Our target was a DinB-like domain-containing protein, with this sequence: MRNVIQVVREALLTNFKELDNWFEKDQALLHFKPDRDQWNIREVLEHITLTNYFLLLIINKSTRRALDRKRNGHTVILQADYEDKFNQIDVIGSKSFGWVRPEHMEPTGLKNIQEVKALLKQQYAQCMYNLSLLKNGEGVLVFTNMSVNHLGKLDIYQYIYFLTKHIERHIRQMKRLEKEFEESAVLT

Our starting design was a minibinder of 66 residues: MTLEEFEAMAKGMSRDELEAELKKLEKEFDVLYDKMASGASDSDEDFDELQHLFSMMSIVFMLLNQ

Backbone model:
């Protein structure tokens, strides 16, 4: 269990540190739209905060439930296939597939970039705080369904890991945008 | 309705029916999401329904993108 918590912590640190670097990029890159229907980097960063907000509603509620179940005498028991679920979640970060986007996850492009940066820092802190409350394996006491890519039921550690892989997916997208920007600058 | 029952029903839908179902679910999700994000509800029932709606939308979306 401590190994799982450490893996999730390391994924959070790595991904949020990488996100922070994107705020330091030149304004020309941040505003680059390869076409009218594609997000620029600012919009991608905003989208990440919007998705994280939804996921954290679930994570925060599930954490409270897990602590209640622990207080009521529920026993922490790992399933035999526990690590297989993490391998399935890893695919989210690298594999190309569509993801449902409710209206609340659509970026406006109007939010101040420093506000987006501050939200990401708060979301990182919220994830780390939930992990600190779940330090004794309590996170396996609650399962929430995740139908994206047929992942099925995830515990709280796996749900936070899913959040990190959604970020990884969008870091890959921003790297593609940066490459397109650099290529367009050479041709002009 | 369970997610398994919903998925079985959704697999029988035409593309037009799936698109209409997604729009319906998105509206229901948005209403409940706004209620919970504003702090007007923190009930277990509303929370479970929000997660259930998102799961149903994910199912319909995946079927539309097969």
């Amino acid at each position: 269990m401590r190994n799982v918590i450490q893996v999730v912590r390391e994924a959070l640190l790595t991904n949020f540190k990488e996100l922070d670097n994107w705020f330091e990029k030149d304004q020309a890159l941040l505003h680059f739209k390869p076409d009218r229907d594609q997000w620029n980097i600012r919009e991608v960063l905003e989208h990440i905060t919007l998705t994280n907000y939804f996921l954290l509603l679930i994570i925060n509620k599930s954490t409270r439930r897990a602590l209640d179940r622990k207080r009521n005498g529920h026993t922490v028991i790992l399933q035999a296939d526990y690590e297989d679920k993490f391998n399935q979640i890893d695919v989210i970060g690298s594999k190309s597939f569509g993801w449902v986007r409710p209206e609340h996850m659509e970026p406006t492009g109007l939010k101040n970039i420093q506000e987006v940066k501050a939200l990401l820092k708060q979301q990182y802190a919220q994830c780390m705080y939930n992990l600190s409350l779940l330090k004794n394996g309590e996170g396996v006491l609650v399962f929430t369904n995740m139908s994206v890519n047929h992942l099925g039921k995830l515990d709280i550690y796996q749900y936070i890991y899913f959040l990190t892989k959604h970020i990884e997916r969008h870091i890959r997208q921003m790297k593609r945008l940066e490459k397109e920007f650099e290529e367009s600058a050479v041709l002009t | 309705m369970t997610l398994e029952e919903f998925e079985a029903m959704a697999k029988g839908m035409s593309r037009d029916e799936l698109e209409a179902e997604l729009k319906k679910l998105e509206k229901e999700f948005d209403v409940l999401y706004d209620k919970m994000a504003s702090g007007a509800s923190d009930s277990d029932e509303d929370f479970d329904e929000l997660q259930h709606l998102f799961s149903m939308m994910s199912i319909v979306f995946m079927l539309l993108n097969q």

Let us begin with the site. On the target, Tyr53, Phe54 and Leu57 formed a hydrophobic helical face, with Val100, Pro102, His104 and Met105 nearby. Further along that helix lay a positive patch of Lys61, Arg64 and Arg65, while a strand and loop from Thr144 to His150 offered polar groups. The binder met this surface mainly with its second and third helices.

Every structure and outcome I describe was computed, not measured. Each trial was compared with the best design up to that point, which I call the template.

The first trial changed binder Phe54 to Met, a mutation the prediction classed as affinity-reducing. From helix 3, the ring had rested against target Phe54, Val100, Pro102 and Met105. With methionine, the binder could not be placed reliably, so perhaps a flexible chain was a poor substitute for a flat ring.

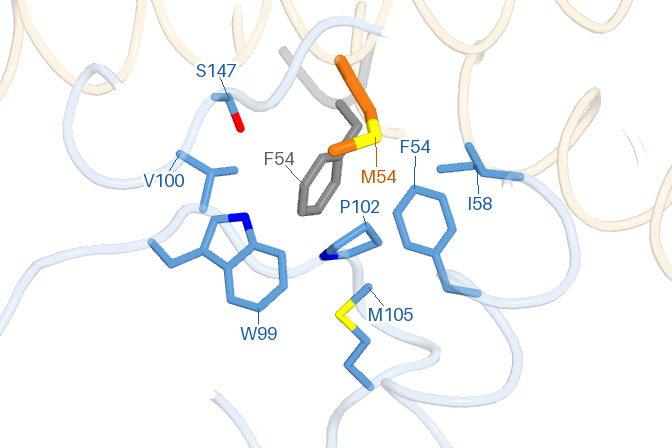
Binder Phe54 to Met, with the old side chain in gray, the new one in orange, and target residues including Phe54, Val100 and Met105 in blue. Each close-up shows one of several predicted models, with close polar atoms joined by dashes; the description keeps to bonds found in a majority of the models.

Next, binder Phe54 went to Val, and predicted affinity was sharply down. Again no dependable pose emerged. Valine is shorter still and probably could not span the patch the ring had covered, so hydrophobicity alone seemed insufficient.

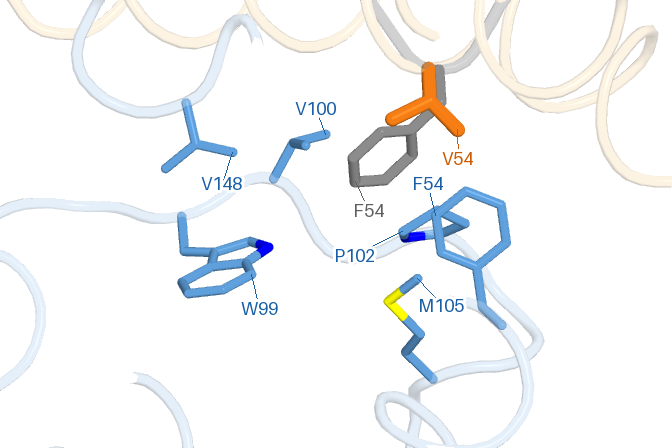
Binder Phe54 to Val, laid onto the template's pose beside target Phe54, Val100, Pro102 and Met105.

In the third trial, Met57 to Ile presumably made the binder inferior to the template at binding. The methionine, on helix 3, had lain against target Val100 and Pro102. A branched side chain may have fitted less well there, although the variant's placement was too uncertain to tell.

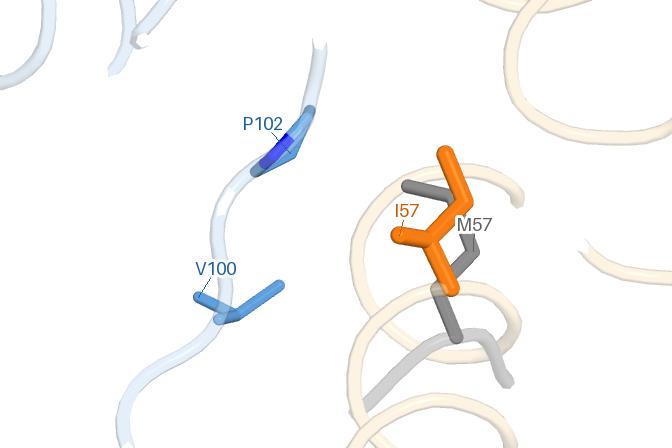
Binder Met57 to Ile, beside target Val100 and Pro102.

With Ser55 to Asn, the binder was expected to bind far more avidly than the template. The serine, also on helix 3, had only grazed target Asn145 and Ser147. Asparagine settled against both and hydrogen-bonded to their backbones, apparently because its amide had the necessary reach. Binder Phe54 also picked up target Met146 and Val148. This design became the template.

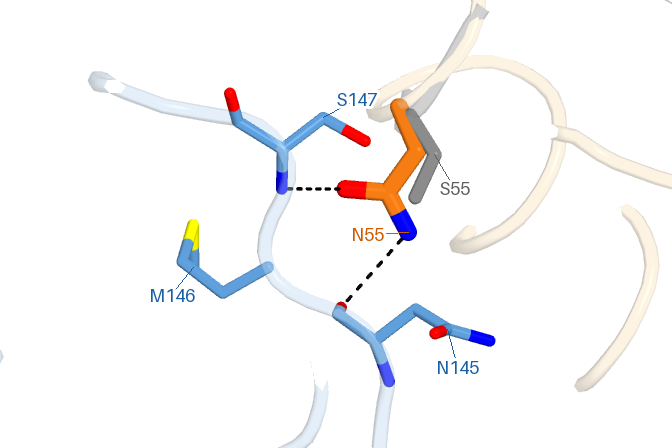
Binder Ser55 to Asn, with target Asn145, Met146 and Ser147.

The fifth trial paired Ile59 to Val with Met62 to Arg on binder helix 3, and its computed classification was affinity-reducing. Valine kept little of isoleucine's contact with target Ser147. Arginine gave up methionine's contact with target Asn149 but hydrogen-bonded to His150 and the Ser147 backbone. Lost packing may have outweighed the new bonds, though neither mutation could be blamed alone.

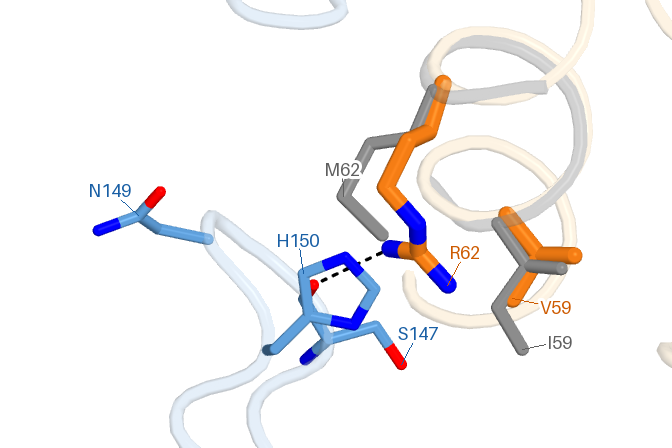
Binder Ile59 to Val and Met62 to Arg, near target Ser147, Asn149 and His150.

For binder Ser58 to Tyr, modelled affinity dropped steeply. The serine had sat against target Ser147, and tyrosine additionally reached Val100, Val148 and the backbone of Asn149. But its neighbours on helix 3, Phe54, Asn55 and Met62, each lost contact with part of the target, suggesting that the bulky ring disturbed their fit.

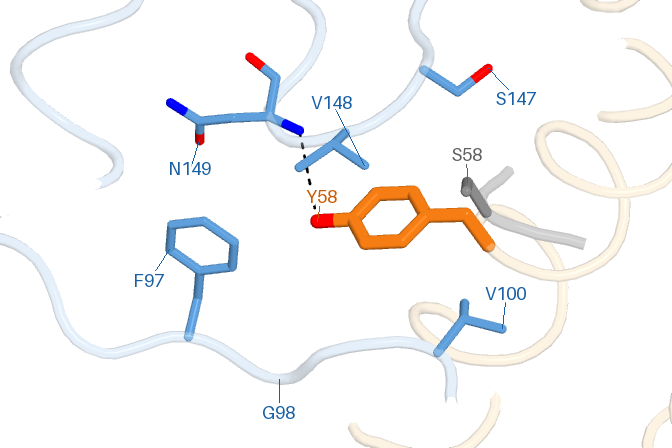
Binder Ser58 to Tyr, among target Val100, Ser147, Val148 and Asn149.

Over on helix 2, Met36 to Ile made the binder far superior to the template in predicted binding. Methionine had made no lasting target contact, and isoleucine merely brushed target Leu57. Elsewhere, binder Gln51 gained hydrogen bonds to target Tyr159 and the Asn145 backbone, while binder Ala37 and Phe47 lost some packing. The binder may have settled differently, since the local contact hardly explained so large a gain. Ile36 was carried forward.

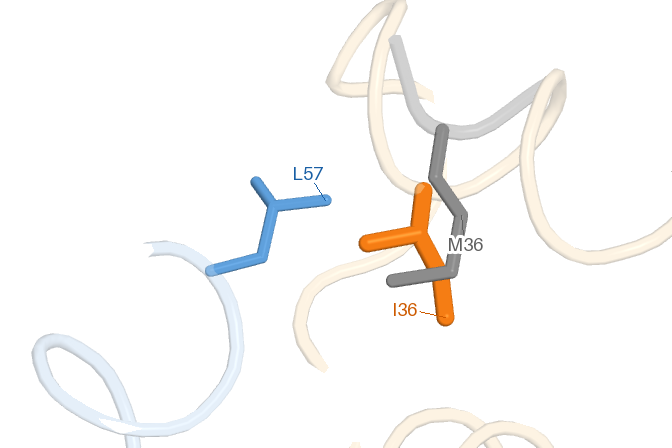
Binder Met36 to Ile, next to target Leu57.

With both Phe47 to His and Phe54 to Tyr, the binder was predicted to bind far less avidly than the template. Histidine, on helix 3, kept contact with target Lys61 but lost Leu57. Tyrosine stayed on the hydrophobic patch, adding target Pro102 but losing Met146 and Val148. Both mutations brought polarity to greasy surfaces, a plausible cost that this trial could not divide between them.

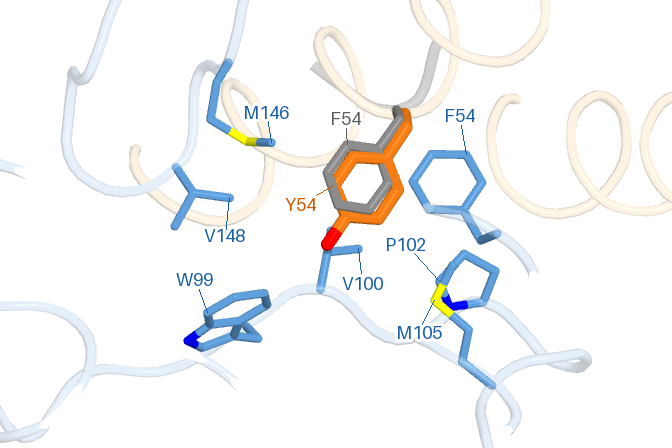
Binder Phe54 to Tyr, with target Phe54, Pro102, Met105, Met146 and Val148.

The ninth trial, binder Phe47 to Tyr alone, was classed in the prediction as strongly affinity-reducing. Phenylalanine had lain against target Leu57 and Lys61, and the variant yielded no trustworthy pose. The added hydroxyl may have lacked room or a partner.

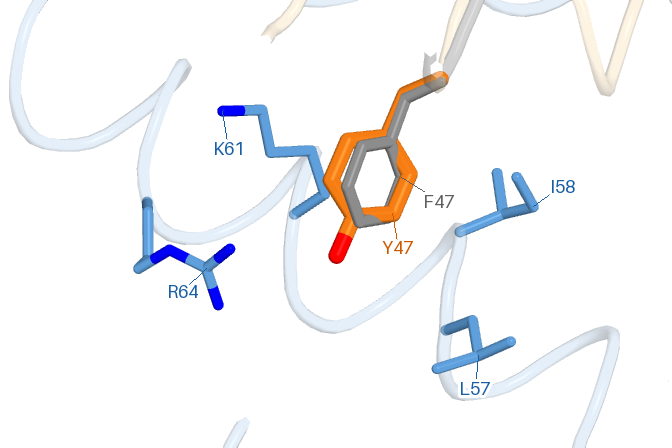
Binder Phe47 to Tyr, overlaid on the template's pose near target Leu57 and Lys61.

When binder Asp42 went to Gly, computed affinity fell a long way. From the loop between helices 2 and 3, aspartate had formed salt bridges with target Lys61 and Arg64, and its backbone had hydrogen-bonded to Lys61. The variant could not be positioned with confidence. Glycine removed the charge and probably loosened the loop too.

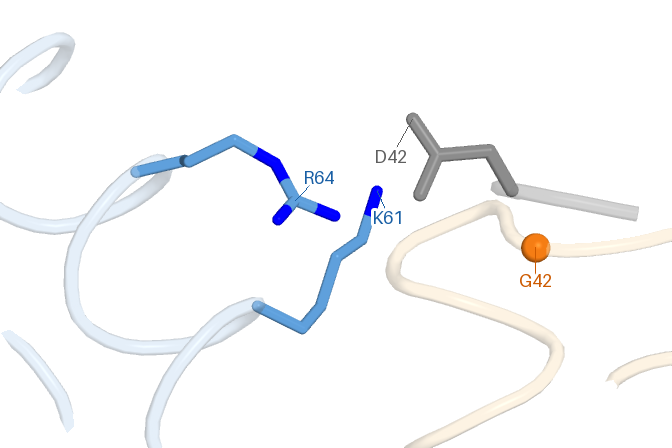
Binder Asp42 to Gly, laid onto the template's pose beside target Lys61 and Arg64.

Leu22 to Ala together with Asp30 to Ser, both on helix 2, made the binder superior to the template in modelled binding. Alanine gave up a faint contact with target Val100. Aspartate had leaned on target His104, close to the negative Glu103, whereas serine only skimmed His104 and carried no charge. Binder Glu26 gained contact with target Pro102 and a hydrogen bond to the Glu103 backbone, though this brought its own charge near Glu103. Relief of repulsion at position 30 may have helped, but neither mutation was tested alone. Both entered the template.

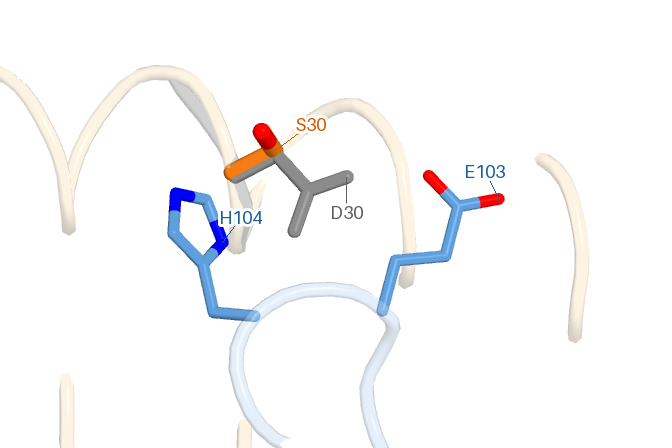
Binder Asp30 to Ser, with target Glu103 and His104.

With Ser58 to Asn, the binder was expected to bind about as avidly as the template. Serine had touched target Val100 and Ser147, and asparagine added hydrogen bonds to both. Perhaps those bonds only repaid the cost of taking the amide out of water. The template kept its serine.

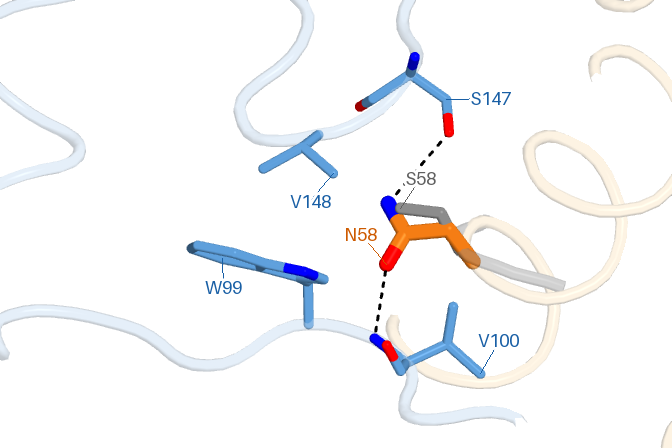
Binder Ser58 to Asn, beside target Val100, Ser147 and Val148.

The thirteenth trial, binder Tyr33 to Val, fell into the affinity-reducing class by prediction. From helix 2, tyrosine had spanned target Tyr53, Phe54, Leu57 and His104. Valine reached only His104, and the lost hydrophobic packing likely accounted for the decline.

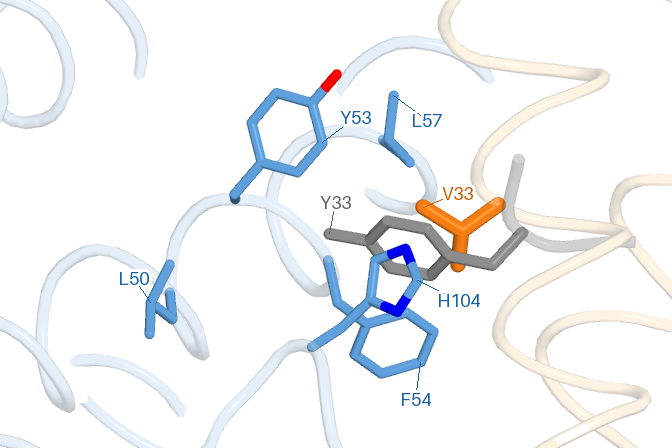
Binder Tyr33 to Val, with target Tyr53, Phe54, Leu57 and His104.

For binder Phe61 to Ile, predicted affinity was essentially flat. Near the end of helix 3, the ring had covered target Gly98, Trp99 and Val100. Isoleucine lost Trp99 at no evident cost, and the template stood.

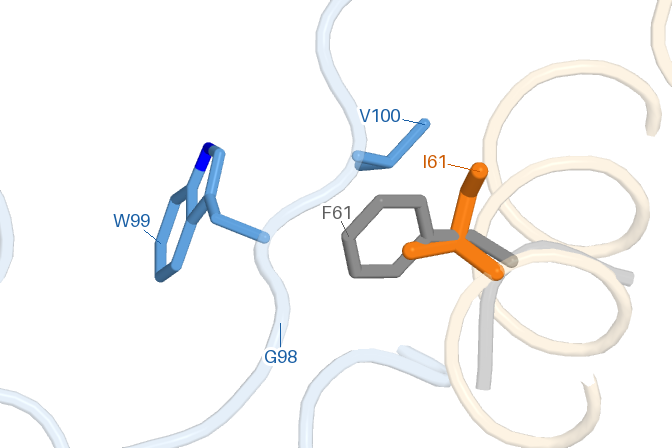
Binder Phe61 to Ile, against target Gly98, Trp99 and Val100.

Phe61 to Lys left the binder on par with the template in computed binding. Lysine touched the same target residues as the ring, probably through its hydrocarbon stem, so this position seemed not to need an aromatic group. The mutation was not kept.

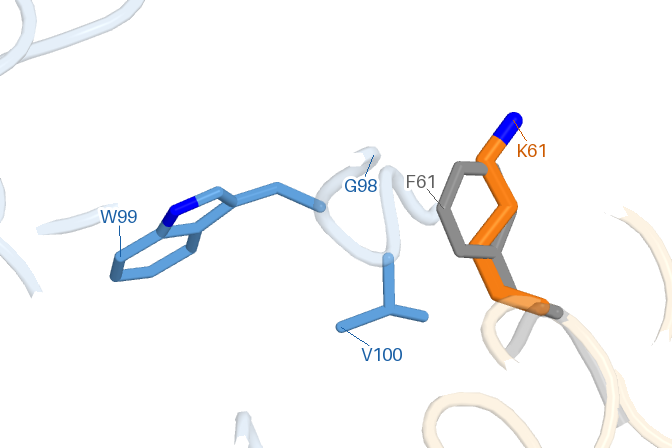
Binder Phe61 to Lys, alongside target Gly98, Trp99 and Val100.

The best design overall thus carried Leu22 to Ala, Asp30 to Ser, Met36 to Ile and Ser55 to Asn, and it was predicted to bind far better than the start, with a confidently modelled interface. Here is its sequence: MTLEEFEAMAKGMSRDELEAEAKKLEKEFSVLYDKIASGASDSDEDFDELQHLFNMMSIVFMLLNQ

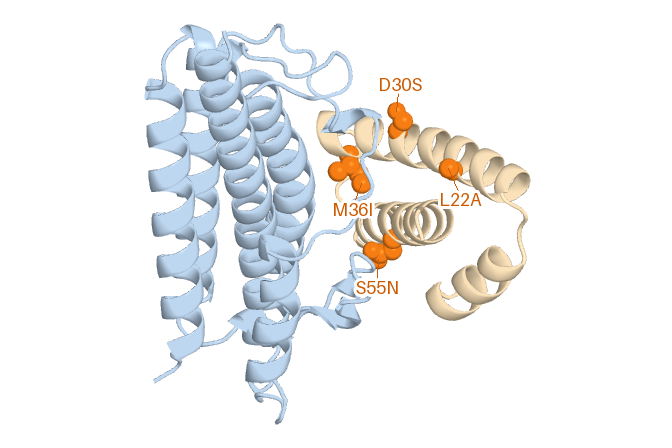
The final complex, with the target in pale blue, the binder in pale orange and side chains that differ from the start as orange spheres.

So what did this target want from a binder? The predictions favored aromatic rings on its hydrophobic surface: tyrosine at binder position 33 and phenylalanine at 47 and 54, supported by methionine at 57. They favored aspartate at 42 against the positive patch, where binder Asp44 and Asp48 also formed salt bridges, and asparagine at 55 to reach the target's backbone. They also preferred isoleucine at 36 and, as a pair, alanine at 22 with neutral serine at 30. Position 58 accepted serine or asparagine, and 61 tolerated quite different side chains.

The predictions argued against shrinking the rings at 33 or 54, making 47 more polar, crowding 58 with a large ring, or putting glycine at 42. And they gave no reason to favor extra hydrogen bonds when those came at the expense of existing packing.